Q: The target is the DUF4274 domain-containing protein from Gemmata, with this sequence: MDAARLHEWVATYNWDDGLAPVWAIAEWPRTEFATALLIYWRLGGPWLEGDAAPGNAHAVRLQAVVRERLLVGFYLRGASRYDPAAEMTRVQLHQFRKAGVPEVLLLACGPEAEPGAAPDTAG

The starting minibinder is: QEELTEEDIEEFEEDIEELEEKLKKKFNVTEEELDSLDAENFDEIVKRIMSRLGFEPDLSAEPGQPGWMRMYRLRIALNYLLRQRRKLRRARQ

In silico complex, binder last:
């Protein structure tokens, strides 16, 4: 399965079916950064606070693993695209920045949305 | 020792208002539920909302059960709302 298919699969997956496939994706070294960032935000993103556990320790643990891997550069940057701006308002983004949430978790990743764009047109 | 300005207080107020609007729109939370929400009635309110959304109101639902993800996200949003309200209340003292 290529990375674009994996990203789309995660984006349309019914998470009521369980977390096991999401764990497998989060642990796979070929999962792209954008897919992992989507997983992080689906699991609550920066709205989740450590001492305010929302009642499912398994999901909170998965989110923490994905967050750490995003921060240490475990996932490759690739063609998949994800923009967290759909999850928050401008005020919420400002609040997350002031709370110290790393920028890499808040910014869009992947190529700009371009109809028919070819990769690496500069080189 | 973080200093909170009047501008910071206004930002907390706006953040809370936008979160409340999203809760009403995405989770069908009522104004009464938002106004009465506290740590003591949190679970009761979650169960009421989940039932209204058509799911069994089971707080012990695990991944793999209907409504689990909706409840997980609802609880995160409501808990965040409570935290932001506490920060605002403290900033106004």
């Amino acid at each position: 399965m290529d990375a674009a298919r994996l990203h789309e699969w995660v984006a349309t997956y019914n998470w009521d079916d369980g977390l096991a496939p999401v764990w497998a994706i989060a642990e796979w070294p070929r999962t792209e950064f954008a897919t992992a960032l989507l997983i992080y935000w689906r699991l609550g993103g920066p709205w989740l606070e450590g001492d305010a556990a929302p009642g499912n320790a398994h999901a909170v643990r998965l989110q923490a693993v994905v967050r750490e891997r995003l921060l240490v550069g475990f996932y490759l940057r690739g063609a998949s695209r994800y923009d967290p701006a759909a999850e928050m308002t401008r005020v919420q983004l400002h609040q997350f920045r002031k709370a110290g949430v790393p920028e890499v978790l808040l910014l869009a990743c992947g190529p700009e949305a371009e109809p028919g764009a070819a990769p690496d047109t500069a080189g | 020792q973080e200093e909170l300005t009047e501008e910071d207080i206004e930002e907390f107020e706006e953040d809370i208002e936008e979160l409340e609007e999203k809760l009403k729109k995405k989770f069908n939370v009522t104004e009464e539920e938002l106004d009465s929400l506290d740590a003591e009635n949190f679970d009761e309110i979650v169960k009421r909302i989940m039932s209204r959304l058509g799911f069994e109101p089971d707080l012990s639902a695990e991944p793999g059960q209907p409504g689990w993800m909706r409840m997980y996200r609802l609880r995160i949003a409501l808990n965040y709302l409570l935290r932001q309200r506490r920060k605002l209340r403290r900033a106004r003292q």

A: All structures and binding outcomes here come from computation, with nothing measured experimentally.

Q: What happens with tyrosine in place of Gly67, in the binder's loop before helix 4?

A: The mutant is predicted to bind more weakly than the starting design. Glycine's backbone hydrogen-bonds to the target's Asp16, whereas tyrosine only grazes that residue. Glycine allows backbone shapes that other residues resist, which may matter here. The edit is dropped.

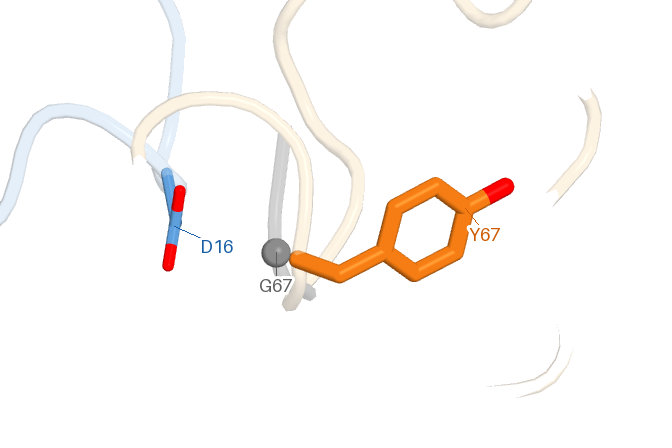
Tyrosine in place of Gly67 near the target's Asp16, with the old side chain gray, the new one orange and target residues blue. Only one of the repeated predictions is pictured each time, with dashes for its possible hydrogen bonds; the text goes by what most predictions agree on, which may be fewer bonds.

Q: What about glutamate in place of Asp15 in helix 1, with methionine in place of Tyr72 in helix 4?

A: Predicted affinity is far lower. Asp15 hydrogen-bonds to the target's Gln92 and rests against its Gln95, while Tyr72 lies on the target's Leu43, Asn56 and Ala59 and hydrogen-bonds to the Leu43 backbone. The mutant cannot be placed reliably, so its contacts are unknown and neither edit can be singled out. Both are discarded.

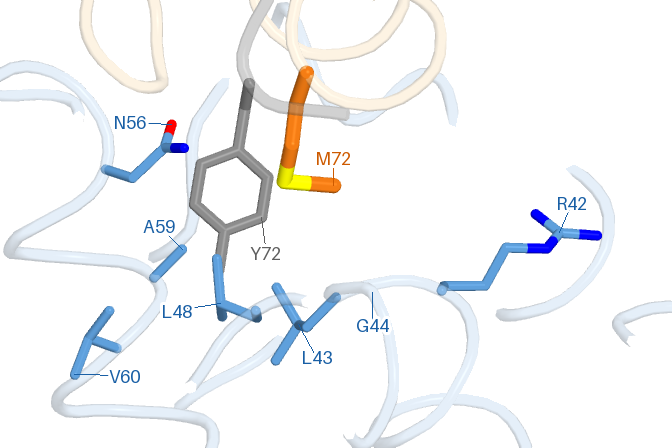
Methionine in place of Tyr72, with target residues including Leu43, Asn56 and Ala59.

Q: And alanine in place of Glu14 in helix 1, with tyrosine in place of Arg83 in helix 4?

A: This pair ranks far worse than the starting design, which stays. Glu14 leans on the target's Val91, and Arg83 forms a salt bridge with its Asp51. The edits shorten one side chain and remove the other's charge, but the modelled complex is too uncertain to show which matters.

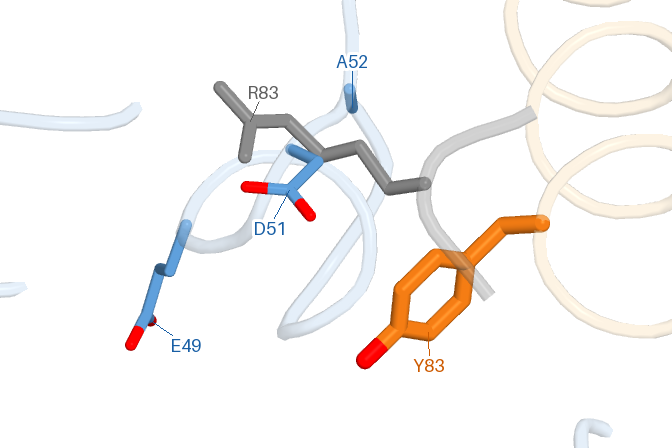
Tyrosine in place of Arg83, with the target's Glu49, Asp51 and Ala52.

Q: How does phenylalanine in place of Ile76, in helix 4, fare?

A: It is predicted to diminish binding greatly and is not kept. Isoleucine sits against the target's hydrophobic Trp47 and Leu48. Phenylalanine touches both and also reaches the target's Gly44, while contacts shift around the binder's Trp68. The rigid ring may be too bulky for this space.

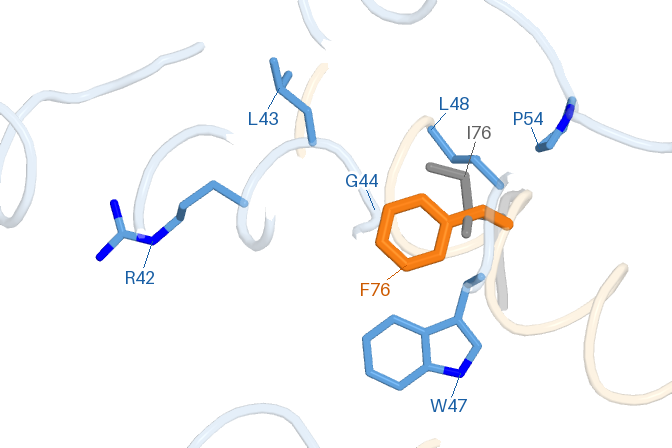
Phenylalanine in place of Ile76, with target residues including Gly44, Trp47 and Leu48.

Q: What does leucine in place of Arg83 do?

A: The mutant is predicted to bind worse, so arginine stays. Arginine lies against the target's Asp51 and pairs with its charge, but leucine finds no lasting partner. This acidic target loop probably suits a long, polar side chain.

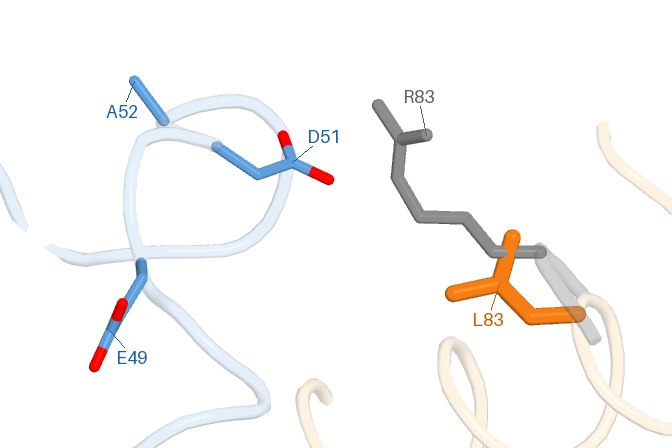
Leucine in place of Arg83, with the target's Glu49, Asp51 and Ala52.

Q: What about leucine in place of both Phe12 and Glu18, in helix 1?

A: The mutant is predicted to bind more tightly and becomes the best design so far. Leu12 only skims the target's Gln95, where phenylalanine rested, and Leu18 takes over glutamate's contact with the target's Thr89. Elsewhere, the binder's Gln84 gains a hydrogen bond to the target's Gln95, and its Arg83 loses the salt bridge. Leucine may suit Thr89's methyl group better than a charge does, but the two edits' effects cannot be separated.

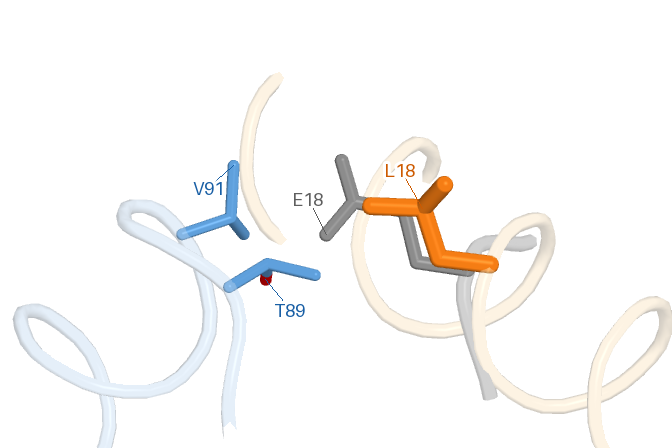
Leucine in place of Glu18, with the target's Thr89 and Val91.

Q: And arginine in place of Gln65, in the binder's loop?

A: Predicted affinity is about the same as for the best design so far, so glutamine stays. Both residues only brush the target's Asp16. An opposite charge nearby seems to offer little unless it actually pairs up.

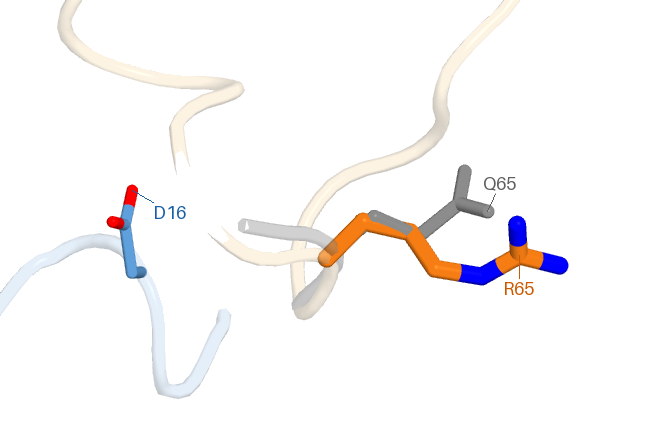
Arginine in place of Gln65, with the target's Asp16.

Q: What comes of tryptophan in place of Tyr72?

A: It ranks worse and is dropped. Tryptophan keeps tyrosine's contacts, including the hydrogen bond to the target's Leu43 backbone, and adds the target's Leu48 and Val60. However, the binder's Trp68 loses touch with the target's Trp15, and the binder's Asn79 with the target's Asp51. The larger ring may gain its contacts by displacing its neighbors.

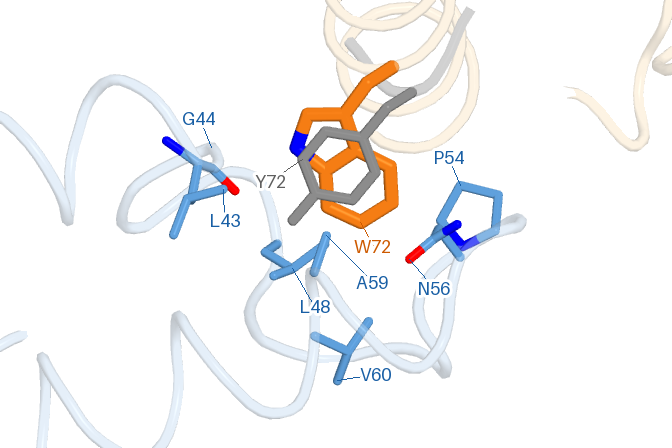
Tryptophan in place of Tyr72, with target residues including Leu43, Leu48 and Val60.

Q: How about tyrosine in place of Met69, early in helix 4?

A: This edit is predicted to boost binding and joins the two leucines in the best design so far. Methionine touches only the target's Trp15. Tyrosine keeps that contact, lies against the target's Arg42 and hydrogen-bonds to that arginine's backbone, while its own backbone bonds to the target's Asp16. A ring tipped with a hydroxyl plausibly serves both the nonpolar surface and the polar backbone.

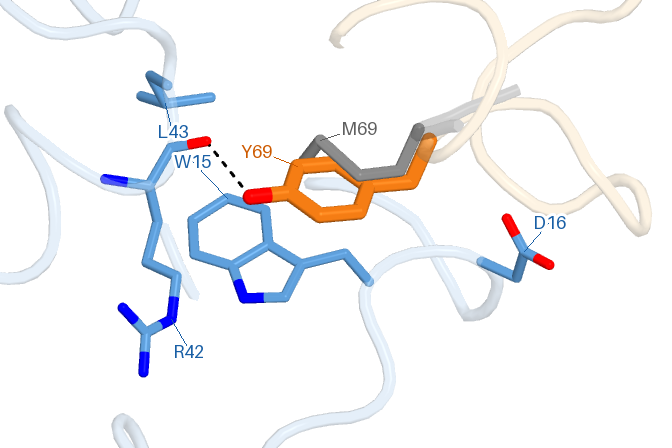
Tyrosine in place of Met69, with the target's Trp15, Asp16, Arg42 and Leu43.

Q: What about lysine in place of Phe55, in the binder's loop, with methionine in place of Tyr72?

A: Predicted affinity is lower than for the best design so far, and neither edit is kept. Phe55 has only a faint contact with the target's Asp16, and lysine has no steady one. Methionine still touches the target's Leu43 and Ala59 but lacks tyrosine's hydrogen bond to the Leu43 backbone. That loss may contribute, though the lysine could also be responsible.

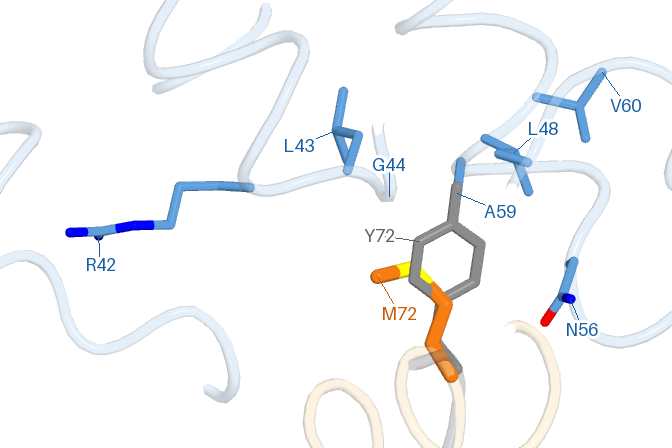
Methionine in place of Tyr72, with target residues including Leu43 and Ala59.

Q: And methionine in place of Pro63, in the same loop?

A: The ranking hardly moves, so proline stays. Both touch the target's Leu19, with methionine trading the target's Asn56 for its His58. The binder's Gly64 also loses a backbone hydrogen bond to the target's Asp16. Gains and losses may roughly cancel.

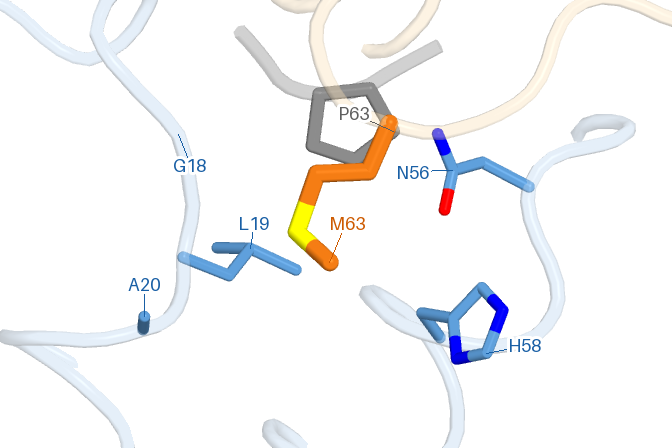
Methionine in place of Pro63, with target residues including Leu19, Asn56 and His58.

Q: What happens with asparagine in place of Leu12?

A: Predicted binding is essentially unchanged, and leucine is retained. Either side chain makes only a glancing contact with the target's Gln95, which probably explains why polar and nonpolar serve about equally.

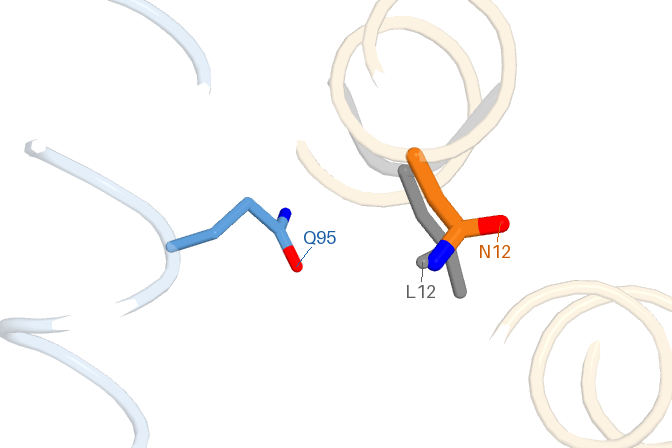
Asparagine in place of Leu12, with the target's Gln95.

Q: What about tyrosine in place of Trp68, at the start of helix 4?

A: The mutant is predicted to bind much more weakly and is discarded. Tryptophan spreads across the target's Trp15, Leu19, Asn56 and Ala59. Tyrosine loses all of that packing, keeping only the bond from its backbone to the target's Asp16. A single ring appears too small to span this patch.

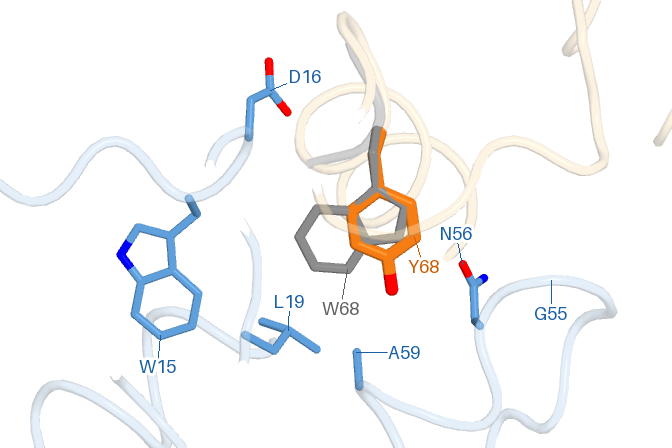
Tyrosine in place of Trp68, with target residues including Trp15, Leu19, Asn56 and Ala59.

Q: How do glutamate in place of Tyr69 and lysine in place of Tyr80, both in helix 4, fare together?

A: They rank far worse, so both tyrosines stay. Glutamate still touches the target's Trp15 and forms a salt bridge with its Arg42, but loses tyrosine's packing and backbone bond with that arginine. Lysine keeps Tyr80's contact with the target's Trp47 but loses its Phe96. Each edit swaps a ring for a charge, and either could be costly.

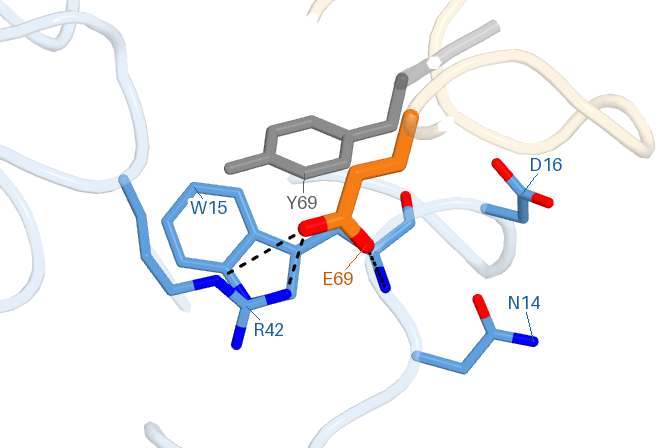
Glutamate in place of Tyr69, with target residues including Trp15, Asp16 and Arg42.

Q: And aspartate in place of Tyr69?

A: It is predicted to bind far worse and is dropped. Like glutamate, it touches the target's Trp15 and forms a salt bridge with its Arg42, while giving up tyrosine's other contacts with that arginine. The bridge apparently cannot make up for the ring, and an acid may sit poorly so near the target's Asp16.

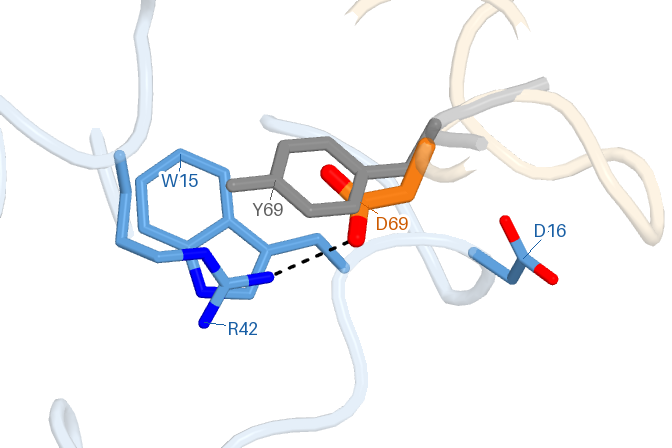
Aspartate in place of Tyr69, with the target's Trp15, Asp16 and Arg42.

Q: What does isoleucine in place of Ala77, in helix 4, do?

A: Predicted affinity is higher, and the edit is kept. Alanine makes no consistent contact, whereas isoleucine reaches the target's Trp47. Covering more of that ring probably outweighs the hydrogen bonds lost from the binder's Tyr69 and Arg75 to the target's Asp16 and Pro54, respectively.

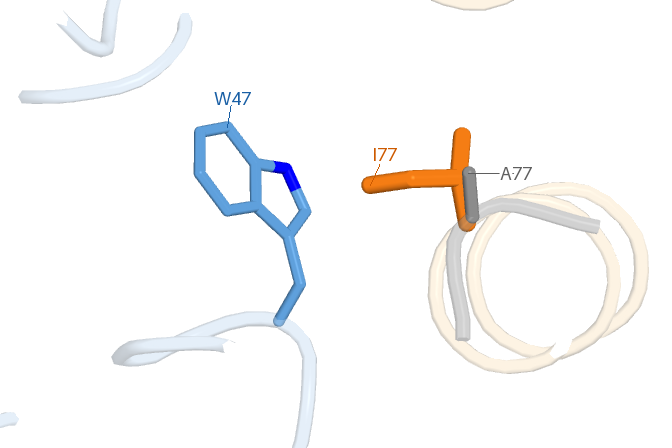
Isoleucine in place of Ala77, with the target's Trp47.

Q: Which design is best overall?

A: The one carrying Leu12, Leu18, Tyr69 and Ile77. It ranks far better than the starting design, and its interface is predicted with confidence. Its sequence is: QEELTEEDIEELEEDIELLEEKLKKKFNVTEEELDSLDAENFDEIVKRIMSRLGFEPDLSAEPGQPGWYRMYRLRIILNYLLRQRRKLRRARQ

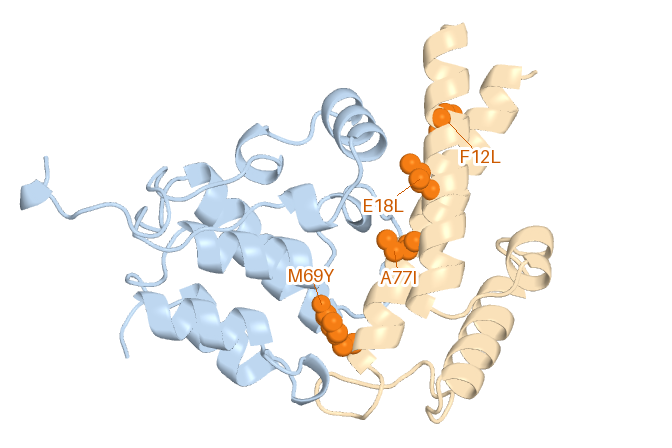
The whole final complex, with the target pale blue, the binder pale orange and side chains that differ from the start as orange spheres.

Q: What does this target want from a binder?

A: The predictions favor well-fitted aromatic and hydrophobic side chains along the binder's helix 4. Trp68 covers the patch around the target's Trp15 and Leu19, while Tyr69 and Tyr72 combine packing with hydrogen bonds to the target's backbone at Arg42 and Leu43. The binder's Ile76, Ile77 and Tyr80 gather around the target's Trp47.

At the edges, the predictions favor the binder's Gly67 beside the target's Asp16, and its Arg83 beside the target's Asp51, where in the final design it hydrogen-bonds to nearby backbone. In helix 1, Asp8 and Glu11 pair with the target's Lys98, and Leu18 meets its Thr89. Binder positions 12, 63 and 65 tolerate the edits tried.

The predictions argue against extra bulk at binder positions 67, 72 and 76, a smaller ring at 68, an acid at 69 and leucine at 83. Added contacts seem to pay when they fill open space, as Ile77 does, and to cost when they crowd a site that already fits.